# Side-chain swaps in a nanobody against a DUF1292 protein

Target, a DUF1292 domain-containing protein from Eubacteriales: MEEYEVIRIPVSDGTEKEFAIMDTFTVEEKHYMAVSLIEEDEIQEGVYLYRYRDAEDGDIVVEQITEPAEYKRVSRAYEAR

Starting nanobody (VHH): QVQLQESGGGSVQAGGSLKLSCAASGRSISRLALGWFRQAPGQDREFVATIGLIGRAKYADSVKGRFTISRDNAKNTGYLQMNSLKPEDTAVYYCAASRRSSATTAEEYLYWGQGTQVTVSS

The predicted pose of the binder on its target:
């Protein structure tokens, strides 16, 4: 299995899930990542898009993209890559 | 499977600079977090710096402002620029790679190099 950087992200049910970082990119000066869920040590099909920004000392803040127009714009940017 | 090899170690006077390199082979490290650790005789390995795909580089307090971690994914190589070196920086420096973003403990790192000696004299 190709090895990917992994990040834990809180999801809507209050738990944290592990995701493989498949790609990173910038749209309109904001940073985004394309991630895939890891379950039982296997990368699942499908990609989720999150915005992220730097916090202190190399920590990362991960934010859901809640605005439909933003998500559509970011999805199109990801697909063109 | 990744193989890591450090280079660039040596002896310098206090206040000097060195740049360490970490060449990876077998597989690309472009999708992994890269870290540097160091170990002085009789001590545990100490976290020095890490850099991943996302976020800013993270440094141990003891080296912040003096050391800079970087990477060149096209060359499958990581770097540690060490400026304003002190005798306390004397150690074997290890390059390592991890799946975990911003990992600061040795147990989080999957692959390790052989180490390169850095000696800083007064």
């Amino acid at each position: 299995m190709e090895e990917y950087e992994v990040i834990r992200i809180p999801v809507s049910d209050g738990t944290e899930k592990e995701f493989a970082i498949m790609d990173t990119f910038t749209v309109e000066e904001k940073h985004y990542m394309a991630v895939s869920l890891i379950e039982e040590d296997e990368i699942q099909e499908g990609v989720y898009l999150y915005r992220y920004r730097d916090a202190e000392d190399g920590d990362i803040v991960v934010e859901q993209i809640t605005e439909p127009a933003e998500y559509k714009r970011v999805s199109r940017a990801y697909e063109a890559r | 499977q990744v193989q890591l090899q450090e280079s660039g170690g040596g002896s310098v006077q206090a206040g000097g600079s060195l740049k360490l390199s970490c060449a990876a082979s077998g597989r690309s490290i472009s999708r992994l977090a890269l870290g540097w650790f160091r170990q002085a005789p009789g001590q545990d390995r100490e976290f020095v710096a890490t850099i991943g795909l996302i976020g800013r580089a993270k440094y141990a307090d003891s080296v912040k402002g003096r050391f800079t971690i970087s990477r060149d994914n096209a060359k499958n190589t990581g770097y540690l620029q060490m400026n304003s070196l002190k005798p306390e920086d004397t150690a074997v420096y290890y390059c390592a790679a991890s799946r975990r973003s911003s990992a600061t403990t040795a147990e989080e790192y999957l692959y390790w190099g052989q180490g390169t000696q850095v000696t800083v004299s007064s």

The target site includes an acidic N-terminal stretch, E3 to R8, with E18 nearby. It also takes in a largely hydrophobic strand surface (I21, T24, M33, Y52, I60) and, beside it, R53, D54 and the acidic segment D57–D59. Numbering is sequential along each chain and follows no antibody scheme.

All structures and outcomes here are computed, and however plausible, none is measured. Each design modifies the parent sequence, meaning the best one so far. The starting nanobody has no reliable placement on the target.

## Design 1: R99P, S101E

What do proline and glutamate do in CDR3?

Result: Predicted affinity decreases with R99P and S101E. Neither this design nor its parent docks convincingly, so contacts cannot explain the drop.

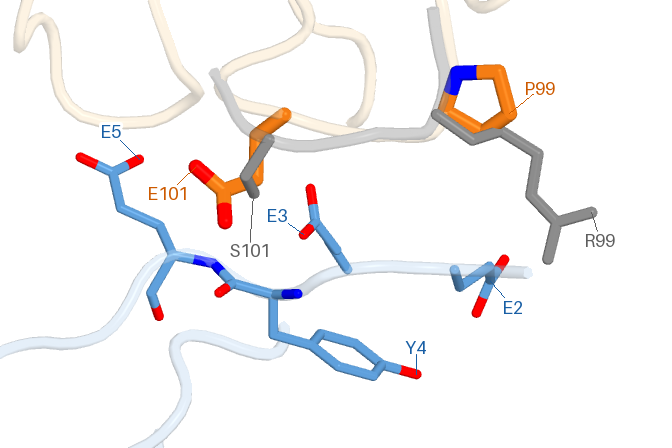
R99P and S101E near target E2–E5, with the old binder laid onto the new pose, old side chains gray, new ones orange and target residues blue. In every panel, a dashed line is a polar contact in that particular model; some don't hold up in repeat predictions, and the text doesn't count them.

## Design 2: I54L, R100Y, S101T

How does a CDR2 leucine fare alongside tyrosine and threonine in CDR3?

Result: I54L, R100Y and S101T come out behind in the prediction. The placement remains too uncertain to suggest why.

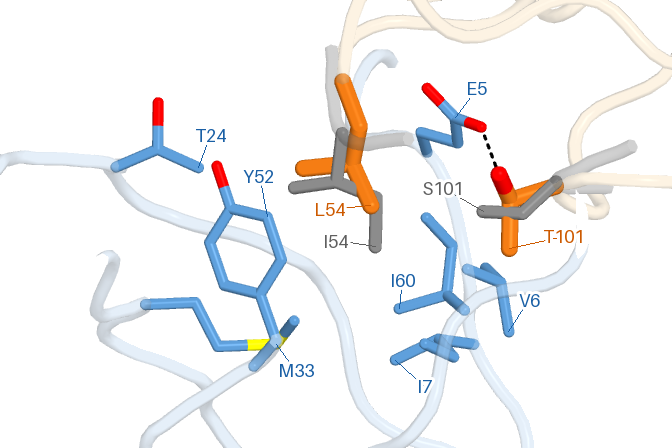
I54L and S101T near target E5, I7, M33, Y52 and I60.

## Design 3: G52Y, G55V, K58Y

What happens when CDR2 trades two glycines and a lysine for more hydrophobic residues?

Result: The design with G52Y, G55V and K58Y scores below the parent sequence, with no dependable interface to interpret.

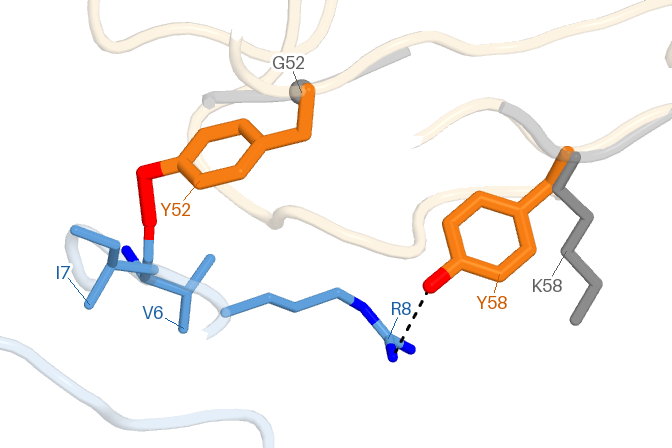
G52Y and K58Y near target V6, I7 and R8, with the old binder laid onto the new pose.

## Design 4: G52L, R99Y, Y111S

Does it matter if CDR2 gains a leucine while CDR3 gains one tyrosine and loses another?

Result: G52L, R99Y and Y111S decrease predicted affinity. Docking is again unresolved, and the starting nanobody remains the parent.

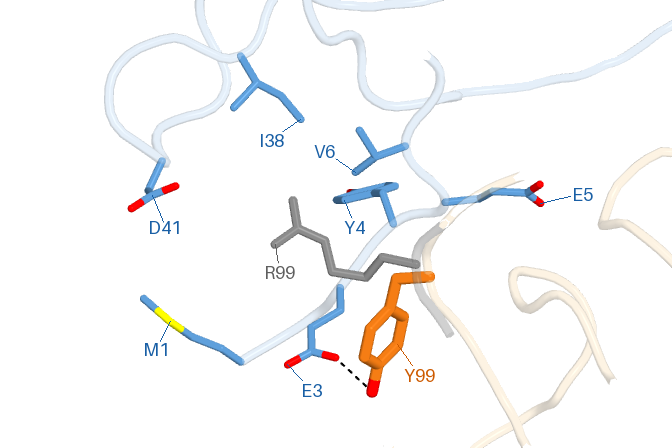
R99Y near target E3–V6, I38 and D41.

## Design 5: I54L, R99S, S102Q

How does leucine at 54 fare with two neutral, polar CDR3 residues?

Result: Predicted affinity increases with I54L, R99S and S102Q, and all three carry forward. A defined pose appears, with binder L54 nestled against target I21, M33, Y52 and I60, a patch suited to a nonpolar side chain. Binder S99 forms a backbone-to-backbone hydrogen bond with target V6, while Q102 makes no lasting contact. I54L also appears in design 2, so its value seems to depend on the accompanying swaps.

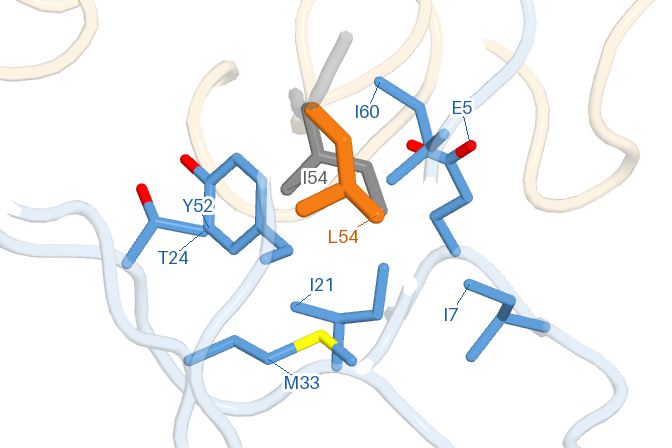
I54L among target I21, M33, Y52 and I60.

## Design 6: R56Y, S101T

What follows from exchanging a CDR2 charge for a ring and adding a methyl group in CDR3?

Result: R56Y and S101T come out ahead in the prediction and join the parent sequence. Position 56 gives up a salt bridge to target D59 and lies against target Y52, R53, D54 and I60. T101 keeps serine's hydrogen bonds to target E5 and V6, adding a backbone bond to V6 and packing against E5 and I7.

Binder R31, K58 and K64 also gain salt bridges to target E2, D59 and D57, respectively. Either swap could contribute.

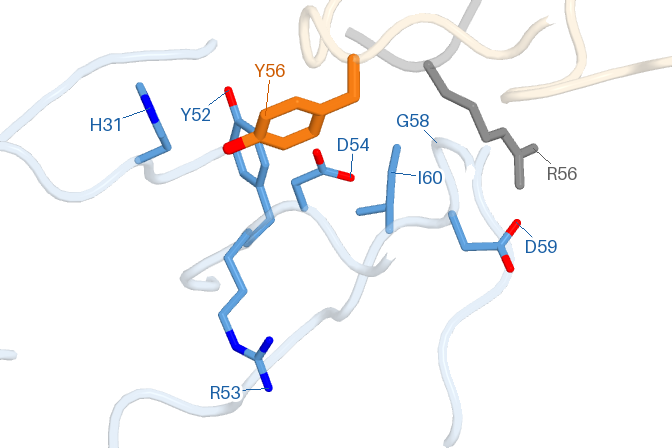
R56Y beside target Y52, R53, D54, D59 and I60.

## Design 7: L53V, R100Y

What comes of a shorter CDR2 side chain and an aromatic one in CDR3?

Result: Predicted affinity decreases sharply with L53V and R100Y. V53 retains leucine's contacts with target E5 and I21. Y100 touches target V6, R8 and E18 and avoids arginine's like-charge approach to R8, but replaces the E18 salt bridge with a hydrogen bond. Binder T101 loses a hydrogen bond to target V6, although binder A33 gains one to E5. The lost charge pair and V6 bond may outweigh the gains.

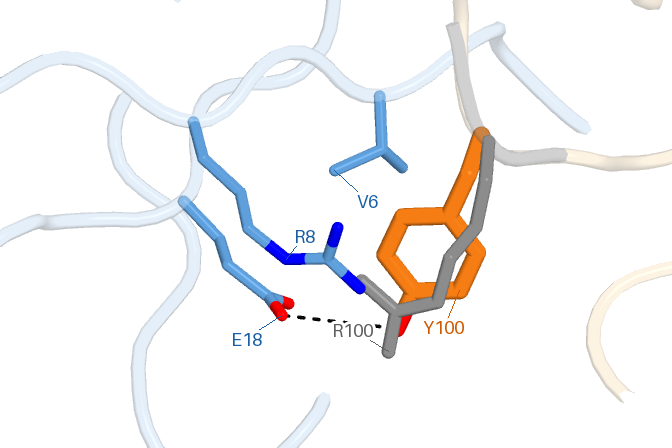
R100Y beside target V6, R8 and E18.

## Design 8: R27E, R31Y, Y56F

What if CDR1 loses two arginines and position 56 its hydroxyl?

Result: R27E, R31Y and Y56F score far below the parent, in a different pose. E27 lacks arginine's hydrogen bond to the target M1 backbone. Position 31 leaves target E2, Y4 and E5 for target H31 and Y52–D54, while position 56 moves to target E3 and E5. The arginines may help orient the nanobody, though no swap is isolated.

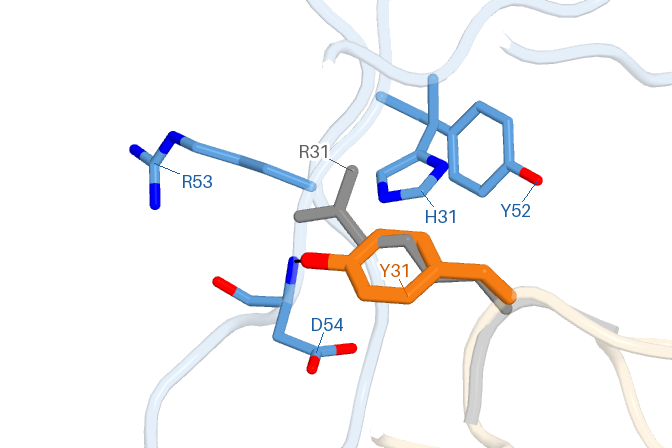
R31Y near target H31 and Y52–D54, with the old binder laid onto the new pose.

## Design 9: L53V, S99R, A106P

How does valine at 53 fare with arginine and proline in CDR3?

Result: Predicted affinity is about unchanged with L53V, S99R and A106P, and the parent stays. V53 again preserves contacts with target E5 and I21. R99 keeps the backbone bond to target V6 and adds contact with E3, while P106 has no steady partner. Binder A33 gains a bond to target E5, and binder K64 loses its salt bridge. Valine's apparent tolerance here points to R100Y as the likelier cause in design 7.

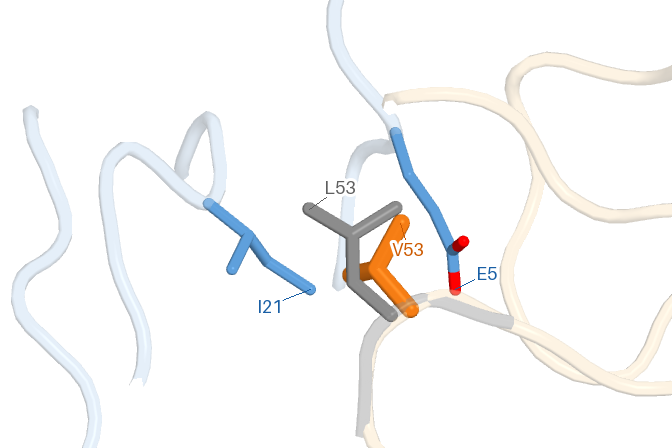
L53V beside target E5 and I21.

## Design 10: L53M, A57Y

What do a longer side chain and a large ring do in CDR2?

Result: L53M and A57Y fall far behind in the prediction, and the pose becomes unreliable. In the parent, L53 rests on target E5 and I21, and A57 only grazes target G58. Crowding is possible, but there are no trustworthy new contacts to confirm it.

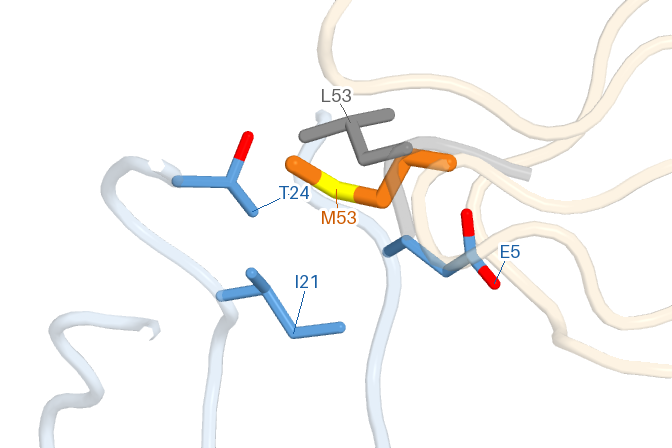
L53M near target E5, I21 and T24.

## Design 11: R31F, Y111F

How does phenylalanine suit these CDR1 and CDR3 positions?

Result: With R31F and Y111F, predicted affinity decreases greatly and no clear placement survives. The parent's R31 forms a salt bridge with target E2 and hydrogen-bonds to Y4, while its Y111 hydrogen-bonds to target E3. Phenylalanine's side chain can form none of these bonds, which may explain the loss.

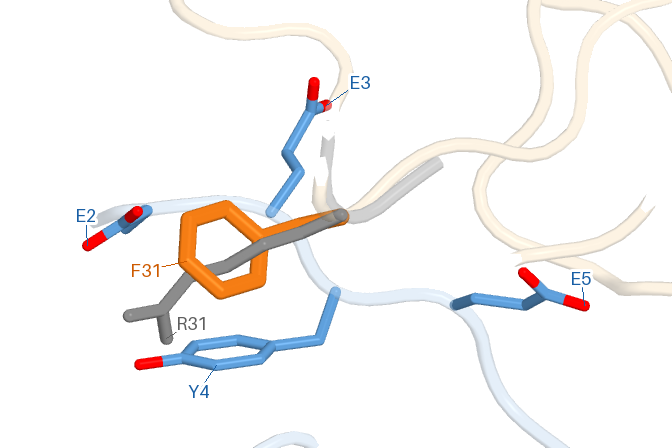
R31F near target E2–E5, with the variant laid onto the parent's pose.

## Design 12: Y56R, K58Y, T101S

What happens when positions 56 and 101 revert and 58 becomes tyrosine?

Result: Y56R, K58Y and T101S score far below the parent sequence. R56 regains its salt bridge to target D59 but leaves Y52–D54, and binder Y58 loses lysine's bridge to D59. S101 gives up packing against target E5 and I7 and one bond to V6. Binder K64 and R100 lose their salt bridges too, so the cost appears spread across the interface.

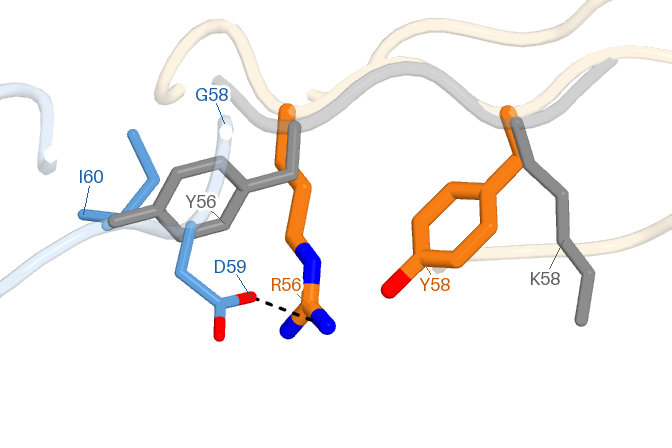
Y56R and K58Y near target G58, D59 and I60, with the old binder laid onto the new pose.

## Design 13: Y56F, Q102G

What is the effect of removing a CDR2 hydroxyl and a CDR3 side chain?

Result: Y56F and Q102G come out behind in the prediction. F56 keeps all of tyrosine's packing partners. In this parent, Q102 hydrogen-bonds to the target G58 backbone and leans on I60. Glycine does neither, making it the more likely cause.

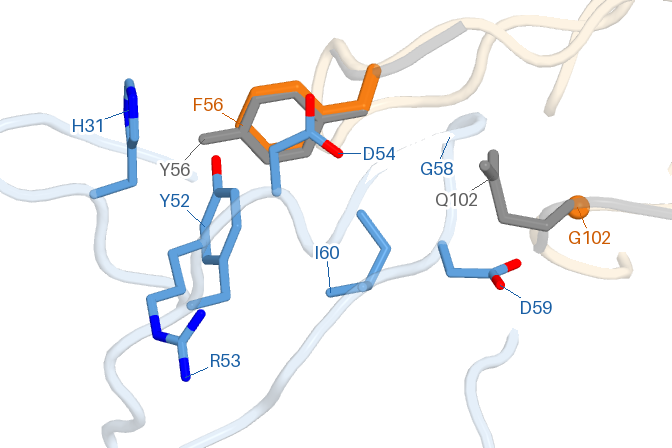
Y56F and Q102G near target Y52–D54, G58 and I60.

## Design 14: Y56I, T105D

How does a branched aliphatic residue at 56 fare with an acid in CDR3?

Result: Y56I and T105D increase predicted affinity, and both carry forward. I56 keeps contact with target Y52, D54 and I60, exchanging R53 for G58. Binder L54 gains a backbone hydrogen bond to target Y52, and binder K58 settles against target G58. Position 105 has no steady contact before or after. A closer CDR2 fit is therefore plausible, though the swaps are not tested separately.

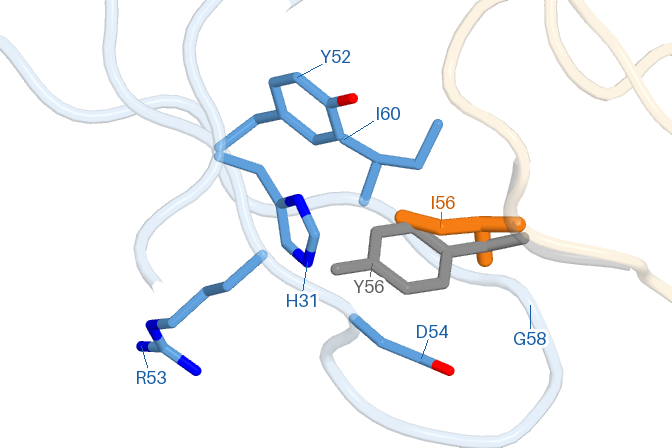
Y56I beside target Y52, R53, D54, G58 and I60.

## Design 15: L53S, Y111D

What do smaller, more polar residues do at 53 and 111?

Result: Predicted affinity decreases steeply with L53S and Y111D. S53 adds a hydrogen bond to target E5 but loses packing against E5 and I21, and D111 loses tyrosine's faint touch on target E3. Binder L32 leaves target E3 and Y4, and binder T101 loses a bond to V6. The new hydrogen bonds, including one from binder R27 to target E3, apparently cannot compensate.

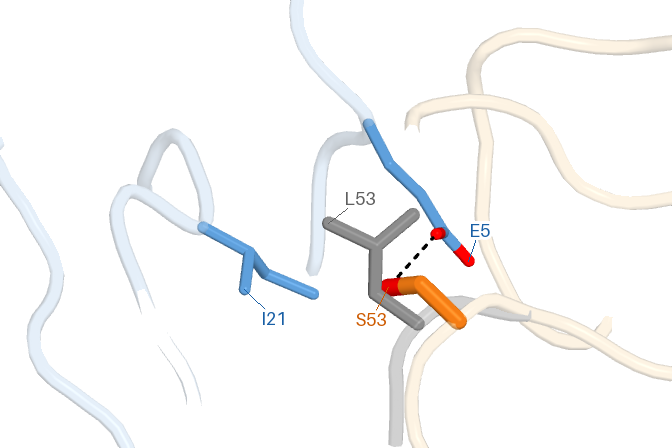
L53S beside target E5 and I21.

## Design 16: A33G, L53I

What follows from removing a CDR1 methyl group and shifting a branch in CDR2?

Result: A33G and L53I come out far behind in the prediction. G33 trades packing against target E5 for a backbone hydrogen bond, while I53 keeps leucine's partners. Binder L32 loses contact with target Y4, and binder T101 again loses a bond to V6. These modest changes do not fully explain so large a drop.

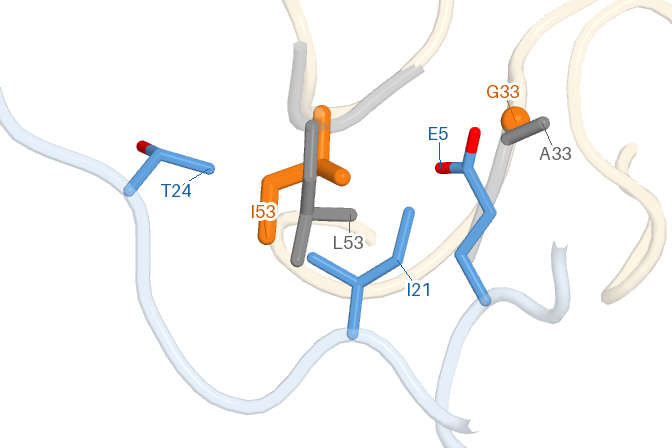
A33G and L53I near target E5, I21 and T24.

## The best design

Design 14 is best overall, scoring far above the start with a confidently predicted interface. It carries I54L, R56I, R99S, S101T, S102Q and T105D.

Final sequence: QVQLQESGGGSVQAGGSLKLSCAASGRSISRLALGWFRQAPGQDREFVATIGLLGIAKYADSVKGRFTISRDNAKNTGYLQMNSLKPEDTAVYYCAASSRTQATDAEEYLYWGQGTQVTVSS

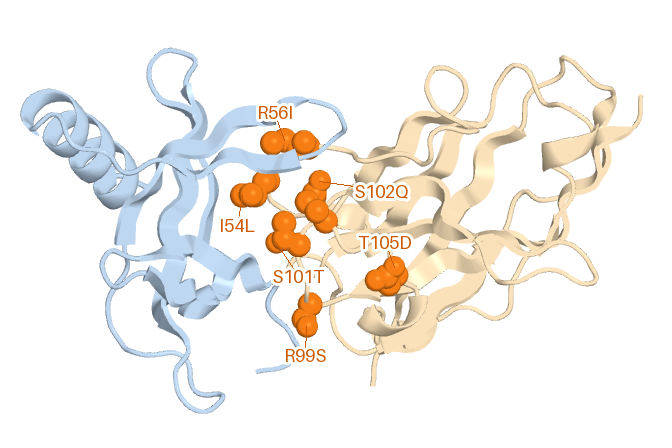
The final complex, with the target pale blue, the binder pale orange and side chains that differ from the start as orange spheres.

## What this target wants from a binder

The predictions favor a nonpolar CDR2 surface: L53 against target E5 and I21, L54 on the I21/M33/Y52/I60 patch, and I56 beside target Y52 and I60. In CDR3, they favor backbone pairing of positions 99 and 101 with target V6, threonine at 101 to both bond and pack, and glutamine at 102 to reach target G58. Binder R31, L32 and A33 hold the target's E3–E5 stretch, while positive binder residues K58, K64 and R100 meet target D59, D57 and E18.

The predictions disfavor designs that put aromatics in place of binder R31, K58 or R100, or lose a T101 hydrogen bond to target V6. At binder position 53, valine can be tolerated, but designs with serine, methionine or isoleucine fall far behind. Because every swap comes with others, these preferences remain inferences.